# Design review: a minibinder against a MazG domain

Target, a MazG nucleotide pyrophosphohydrolase domain-containing protein from Stappiaceae: MFNIFELTQKDPKTLQERALKLAEEAGELAQAVLSVTGAPGSGYKNHSLADVREEAVDAAIVALSILAQACSSREEFDTELERFMTLKCAKWREN

Starting design, a 92-residue minibinder: SDEDKKKIKKYEKERKKMLKMLDKLKKRVKKSKDLSKDERKILLFLIDIAQNLLEALGNESFLKYAKDVFKIVKKHYKLVISVLEEAEKANQ

This is the structural model for those sequences.
């Protein structure tokens, strides 16, 4: 089901286009968080934690698609993802 | 081409205008007494993204992305100004 590498290959975009999409998704996520937490001027959007979950997954998929496009094969994508997740989560735990 | 040069000049003028608007908005967000610490951080994050995207423009490879960048910047600006102004009104 989680075949992001293959989906990235079938949807040819530039790294620039994907980076702009990630920026857009980050804005959508921030908007949802501001609405859920009751920030002034944000309540008219009427967002919920379900919206936060959806926008967070949208951003994650775009970020993973950028990783996939920076890799030359499915094997490299899988290896790099596991390597960095392990390294970064371990570093996060140390702090 | 002459048409491309006109587009570049038009986009550069709009880019400079948006950067000035974002600088002013950033100062307002930093000085505001009406925002929570977390709200301020999120609003500054949105402004930072917008500024970084505008700063990345100016190379010919980014010419074809200018409209997309301006759309994102306008959306972030509108969200930040809405939150800031409603916070100010709530505390009057």
């Amino acid at each position: 089901m989680f075949n992001i590498f293959e989906l990235t290959q079938k949807d040819p975009k530039t790294l620039q286009e994907r980076a702009l999409k990630l920026a857009e998704e980050a804005g959508e996520l921030a908007q949802a968080v501001l609405s859920v937490t009751g920030a002034p001027g944000s309540g008219y959007k009427n967002h919920s934690l379900a919206d936060v979950r959806e926008e967070a997954v949208d951003a994650a998929i775009v970020a993973l698609s950028i990783l996939a496009q920076a890799c030359s094969s499915r094997e490299e994508f899988d290896t790099e993802l596991e390597r960095f997740m392990t390294l970064k989560c371990a570093k996060w735990r140390e702090n | 081409s002459d048409e491309d040069k006109k587009k570049i000049k038009k986009y550069e003028k709009e880019r400079k205008k948006m950067l000035k608007m974002l600088d002013k908005l950033k100062k307002r967000v930093k000085k505001s007494k009406d925002l929570s610490k977390d709200e301020r951080k999120i609003l500054l994050f949105l402004i930072d993204i917008a500024q970084n995207l505008l700063e990345a423009l100016g190379n010919e490879s980014f010419l074809k992305y200018a409209k997309d960048v301006f759309k994102i910047v306008k959306k972030h600006y509108k969200l930040v100004i809405s939150v800031l102004e409603e916070a100010e009104k709530a505390n009057q």

The site is a helical stretch of the target from Gln16 to Leu34, flanked by loop residues Thr14 and Ala39 to Ser42. It mixes exposed leucines, small residues and glutamates. The binder meets it with its second and third helices and the loop between them.

Every structure and binding effect described here is computed, not measured. Each variant is built on the best design so far, the incumbent, and compared with it. Replaced residues always belong to the binder.

## 1. Glu39 to Lys, Ile72 to Glu, His76 to Phe

Glu39, on the second helix, rests against the target's Ala39. On the third helix, Ile72 contacts target Leu20 and His76 covers target Gly27.

The variant scores below the starting design, which stays. No reliable binding arrangement emerges. Putting a charge beside a leucine may be costly, but the replacements cannot be judged separately.

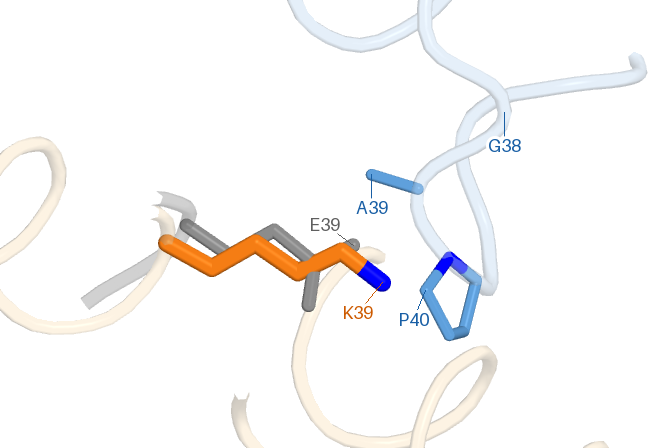
Glu39 to Lys, with the variant laid onto the earlier pose near target Gly38, Ala39 and Pro40; old side chains are gray, new ones orange and target residues blue. Only one of the repeated predictions is pictured each time, with dashes for its possible hydrogen bonds; some don't hold up in repeat predictions, and the text doesn't count them.

## 2. Leu43 to Phe

Leu43, on the second helix, only grazes the target's Leu34.

The variant is predicted to bind worse and is dropped. Its placement on the target is uncertain. The ring may be too bulky here, though such a light original contact explains little.

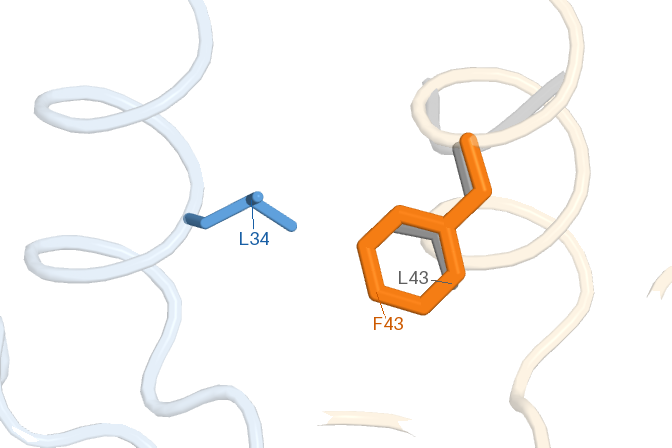
Leu43 to Phe, beside target Leu34.

## 3. Ser82 to Asn

Ser82, on the third helix, hydrogen-bonds to the backbone of the target's Gly41.

The modelled interface improves, and Asn82 joins the incumbent. It makes the same bond, and its longer amide side chain may reach the loop with better geometry.

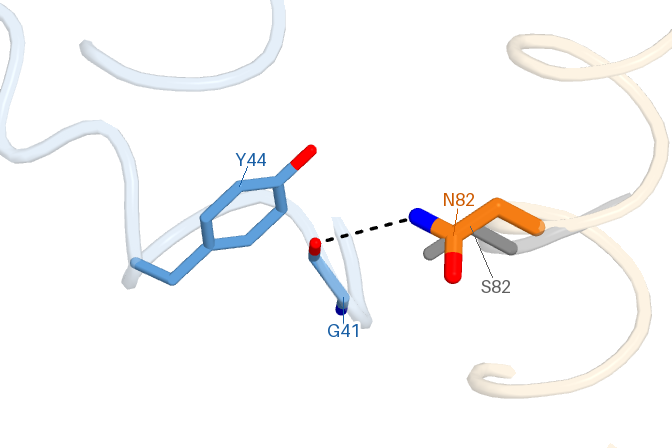
Ser82 to Asn, with target Gly41 and Tyr44.

## 4. Lys5 to Ala

Lys5 lies on the first helix and has no lasting contact with the target.

The variant scores level with the incumbent and is not kept. Alanine makes no contact either, which probably explains the indifference.

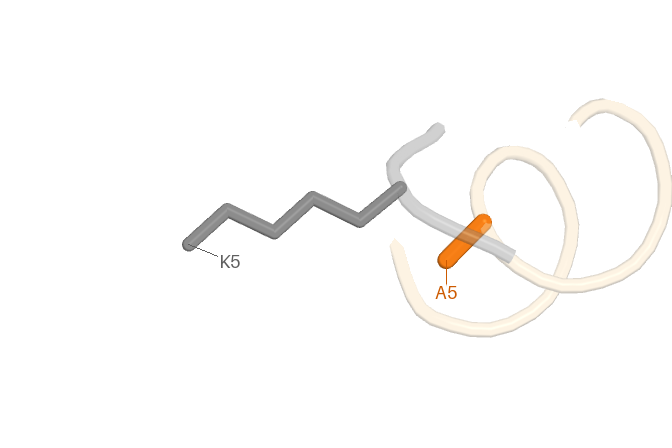
Lys5 to Ala, with no target residue close enough to draw.

## 5. Phe62 to Trp

Phe62, in the loop before the third helix, does not touch the target consistently.

The replacement is computed to be favorable and is carried forward. Trp62 lies against target Gln16 and Leu20, while binder Val69 loses contact with Leu20. The larger ring probably covers surface that phenylalanine cannot reach.

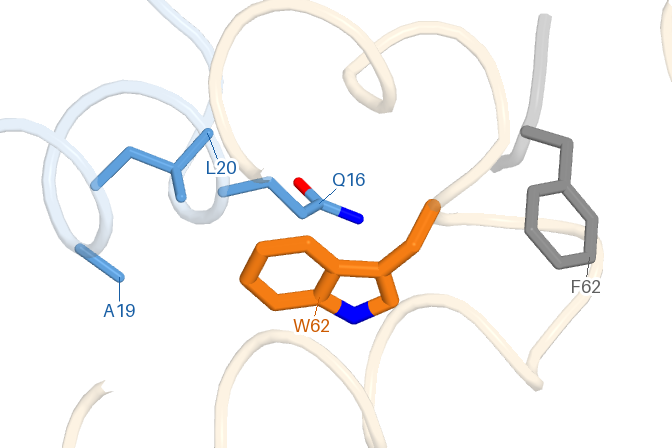
Phe62 to Trp, with the old binder laid onto the new pose near target Gln16, Ala19 and Leu20.

## 6. Asp68 to Ile

Asp68, on the third helix, brushes the target's Leu20.

Predicted binding is about the same, so the incumbent stands. Ile68 packs against Leu20, but binder Lys75 loses a salt bridge to target Glu24. The gain and loss may cancel.

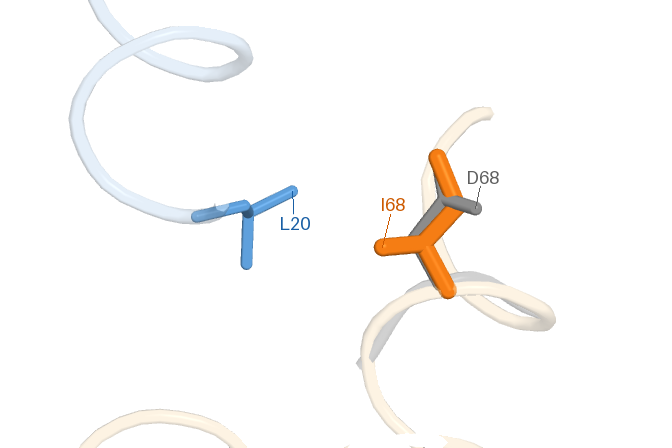
Asp68 to Ile, beside target Leu20.

## 7. Lys75 to Ala, Glu86 to Leu, Ala87 to Gln

All sit on the third helix. Lys75 forms salt bridges with target Glu24 and Glu28, Glu86 lies against target Pro40 and Gly41, and Ala87 also meets Pro40.

The modelled interface deteriorates, and the variant is set aside. Ala75 reaches nothing, Leu86 retains only Gly41, and Gln87 skims target Ala39 and Pro40. Binder Val69 regains Leu20, but Asn82 loses its hydrogen bond. Lost charge pairing and a looser hold on the loop could both contribute.

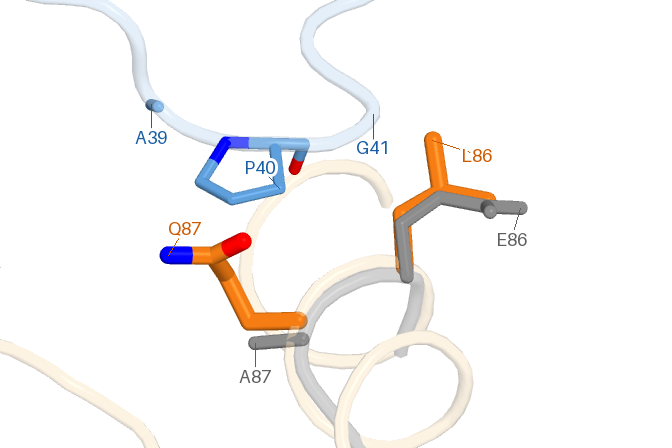
Glu86 to Leu and Ala87 to Gln, with target Ala39, Pro40 and Gly41.

## 8. Leu43 to Phe, Trp62 to Asn, Glu86 to Leu

Leu43 lightly touches target Leu34, Trp62 covers target Gln16 and Leu20, and Glu86 meets target Pro40 and Gly41.

The variant scores far below the incumbent and is discarded. It has no dependable pose. Phe43 was already unfavorable alone, and removing the tryptophan ring plausibly adds to the cost.

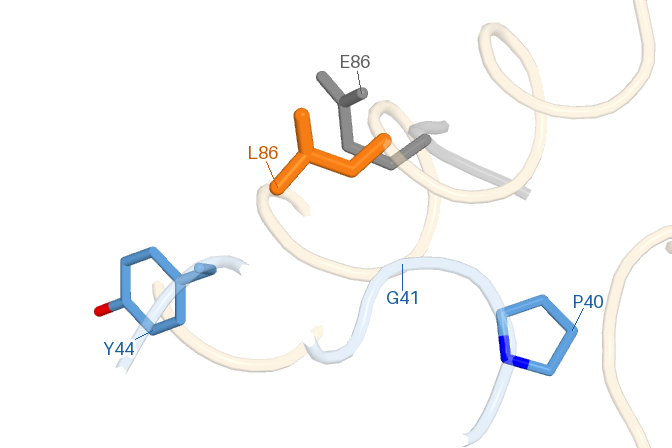
Glu86 to Leu, near target Pro40, Gly41 and Tyr44.

## 9. Ile42 to Tyr, Leu43 to Ile, Val83 to Phe

Ile42, on the second helix, packs against the target's Leu34, which Leu43 grazes. Val83, on the third, lightly touches target Leu34, Ala39, Pro40 and Ser42.

Predicted binding is much worse, and the incumbent is unchanged. The binder cannot be placed with confidence. The added rings may crowd Leu34, although no single replacement can be blamed.

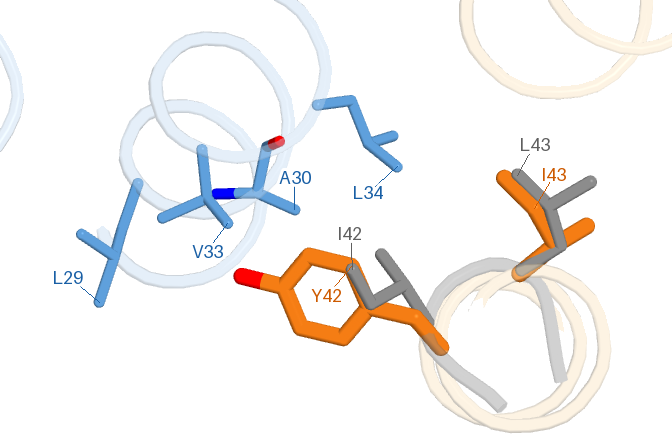
Ile42 to Tyr and Leu43 to Ile, with target Leu29, Ala30, Val33 and Leu34.

## 10. His76 to Leu

His76 lies over the target's Gly27.

The replacement is computed to be strongly unfavorable and is rejected. No trustworthy pose remains. Glycine leaves a shallow patch on a helix, which a flat ring may cover better than branched leucine.

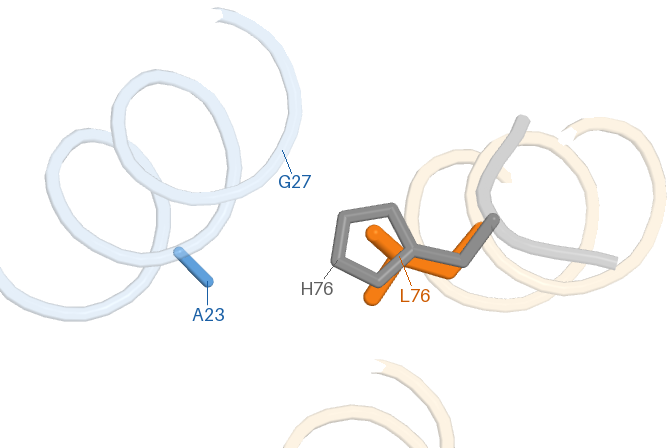
His76 to Leu, with target Ala23 and Gly27.

## 11. Phe45 to Met

Phe45, on the second helix, rests on the target's Ala26.

The variant scores about even with the incumbent, so Phe45 stays. Met45 leaves Ala26 and just reaches target Ala30, suggesting that the ring's contact is not essential.

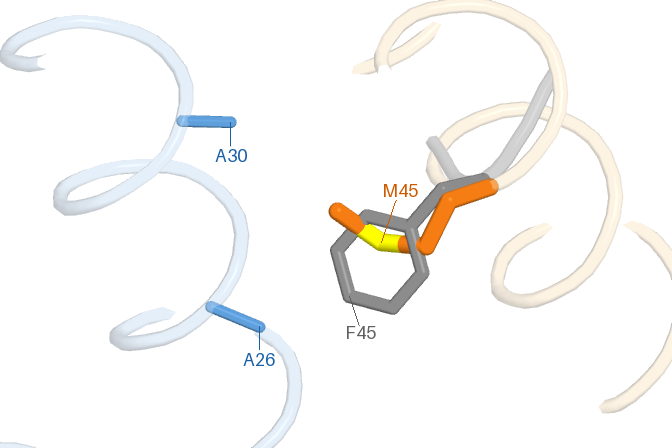
Phe45 to Met, with target Ala26 and Ala30.

## 12. Ile72 to Val

In the incumbent, Ile72 contacts target Leu20 and Glu24.

The change is computed to be roughly neutral and is not adopted. Val72 meets target Ala23 instead, while binder Tyr65 packs against target Thr14 and Val69 returns to Leu20. Neighbors seem to compensate for the smaller hydrophobic side chain.

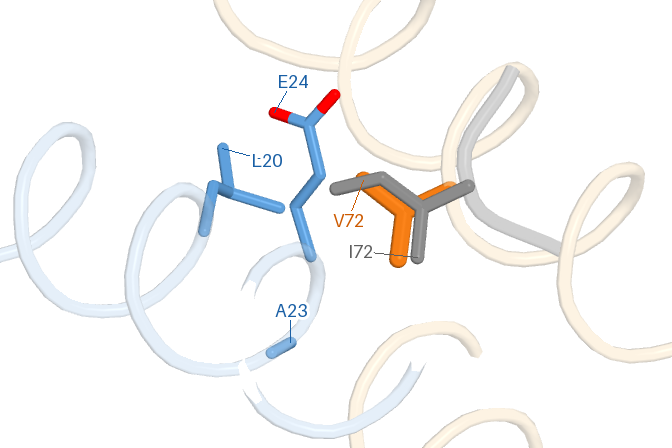
Ile72 to Val, with target Leu20, Ala23 and Glu24.

## 13. Phe45 to Met, Val83 to Ala, Glu86 to Tyr

Phe45 contacts target Ala26, Val83 skims target Leu34 and the following loop, and Glu86 rests on target Pro40 and Gly41.

The variant is predicted to bind worse and goes no further. Met45 grazes target Ala30, Ala83 loses contact, and Tyr86 shifts to target Gly41 and Ser42. Binder Tyr65 gains packing against Thr14, but Asn82 loses its hydrogen bond. Since Met45 alone was neutral, the loop-facing replacements are the likelier cause.

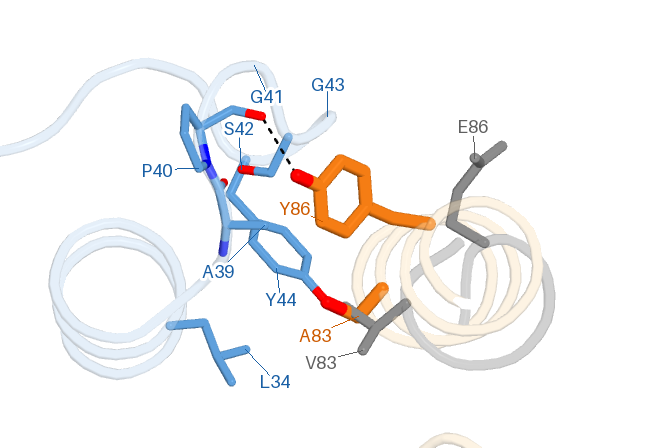
Glu86 to Tyr and Val83 to Ala, with target Leu34 and Ala39 through Tyr44.

## 14. Lys5 to Ala, Asp34 to Tyr, Asp68 to Arg

Neither Lys5 nor the binder's loop residue Asp34 has a steady target contact. Asp68 brushes target Leu20.

The variant scores above the incumbent and succeeds it, with all three replacements. Ala5 and Tyr34 make no steady contact. Arg68 lies along Leu20 and takes over the salt bridge to target Glu24 from binder Lys75. Unlike isoleucine, it offers both packing and a complementary charge. That is a plausible explanation, but Arg68 is not tested alone.

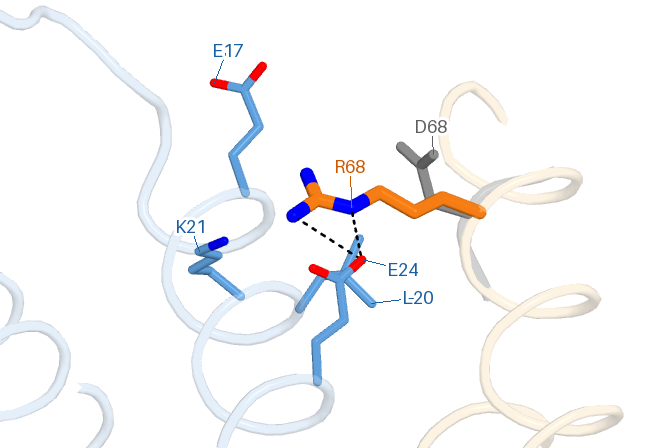
Asp68 to Arg, with target Glu17, Leu20, Lys21 and Glu24.

## 15. Gly58 to Leu

Gly58, on the second helix, has no persistent target contact.

Predicted binding hardly changes, and glycine is retained. Leu58 also finds no partner, so its hydrophobic surface apparently adds nothing.

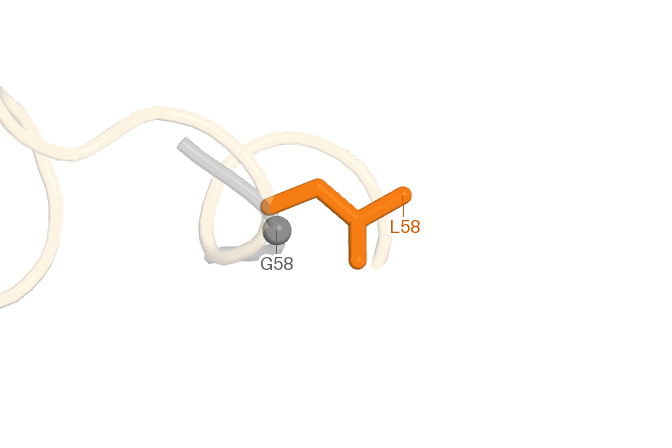
Gly58 to Leu, with no target residue close enough to draw.

## 16. Ser61 to Asp, His76 to Phe, Ala90 to Glu

Loop residue Ser61 grazes target Gln16, and His76 covers target Gly27. Ala90, late in the third helix, has no steady contact.

The modelled interface improves, and the variant becomes the incumbent. Asp61 still grazes Gln16, Phe76 covers Gly27, and Glu90 brushes target Pro40 and Gly41. Binder Leu79 loses contact with target Leu34. Phenylalanine keeps the flat ring that leucine lacked, though the gain cannot be assigned to it alone. Its presence here suggests that the first variant's loss came from the other replacements.

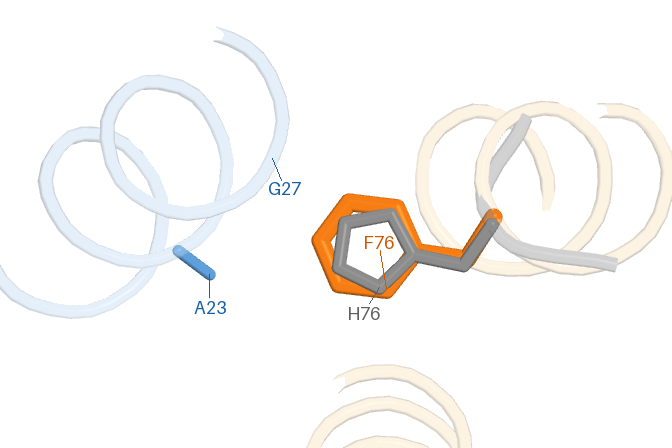
His76 to Phe, with target Ala23 and Gly27.

## 17. Ile72 to Asp

Ile72 packs against target Leu20 and Glu24.

The replacement is computed to be unfavorable, so Ile72 stays. Asp72 loses Leu20 and sits against the like-charged Glu24. Binder Leu53 gains contact with target Ala23, and Val69 with Leu20, but these probably cannot offset the repulsion. Glu72 may have posed the same problem in the first variant.

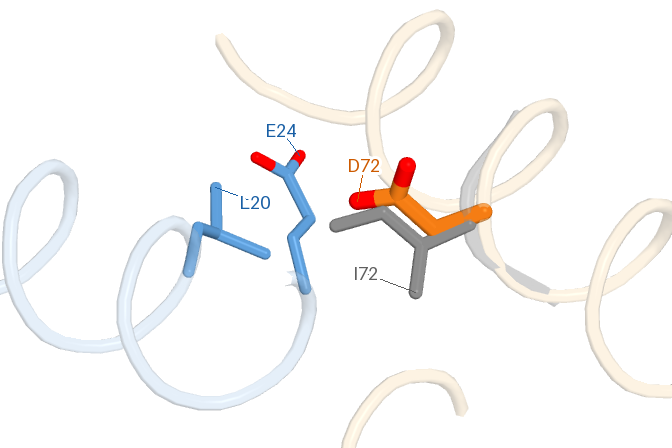
Ile72 to Asp, with target Leu20 and Glu24.

## The final design

The best design is variant 16: SDEDAKKIKKYEKERKKMLKMLDKLKKRVKKSKYLSKDERKILLFLIDIAQNLLEALGNEDWLKYAKRVFKIVKKFYKLVINVLEEAEKENQ

It carries Ala5, Tyr34, Asp61, Trp62, Arg68, Phe76, Asn82 and Glu90. It is predicted to bind far better than the starting design, with a confidently modelled interface.

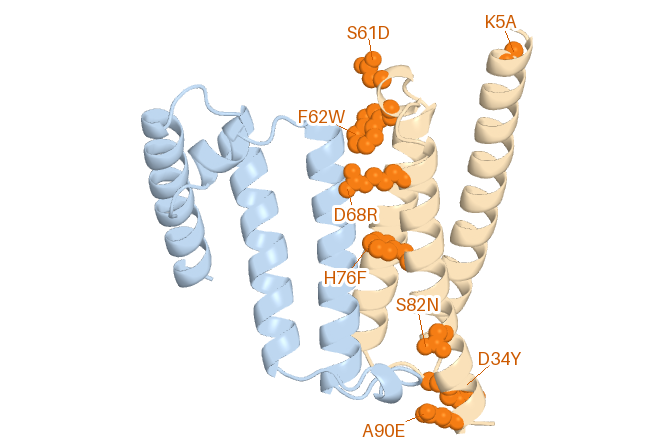
The final complex, with the target pale blue, the binder pale orange and side chains that differ from the start as orange spheres.

## What this target wants

The predictions favor close packing around the target's Leu20, supplied by binder Leu53, Trp62, Tyr65, Arg68 and Ile72, with Tyr65 also hydrogen-bonding to target Thr14. Position 62 benefits from a large ring, while position 72 suits isoleucine or valine. Positive side chains at 68 and 75 complement target Glu24 and Glu28.

Further along, the models prefer a flat ring at binder position 76 over target Gly27. Binder Ile42, Phe45 and Leu46 cover target Ala26, Ala30 and Leu34, with methionine tolerated at 45, and Leu79 meets target Gln31. At the target loop, Asn82 bonds to the Gly41 backbone, while binder Glu39, Glu86 and Ala87 rest on Ala39 to Gly41.

The predictions argue against an acid at 72, leucine at 76 and phenylalanine at 43. On the weaker evidence of combined replacements, they also discourage rings at 42 and 83, removing the charge at 75, and changes around 86 that accompany loss of the Asn82 hydrogen bond.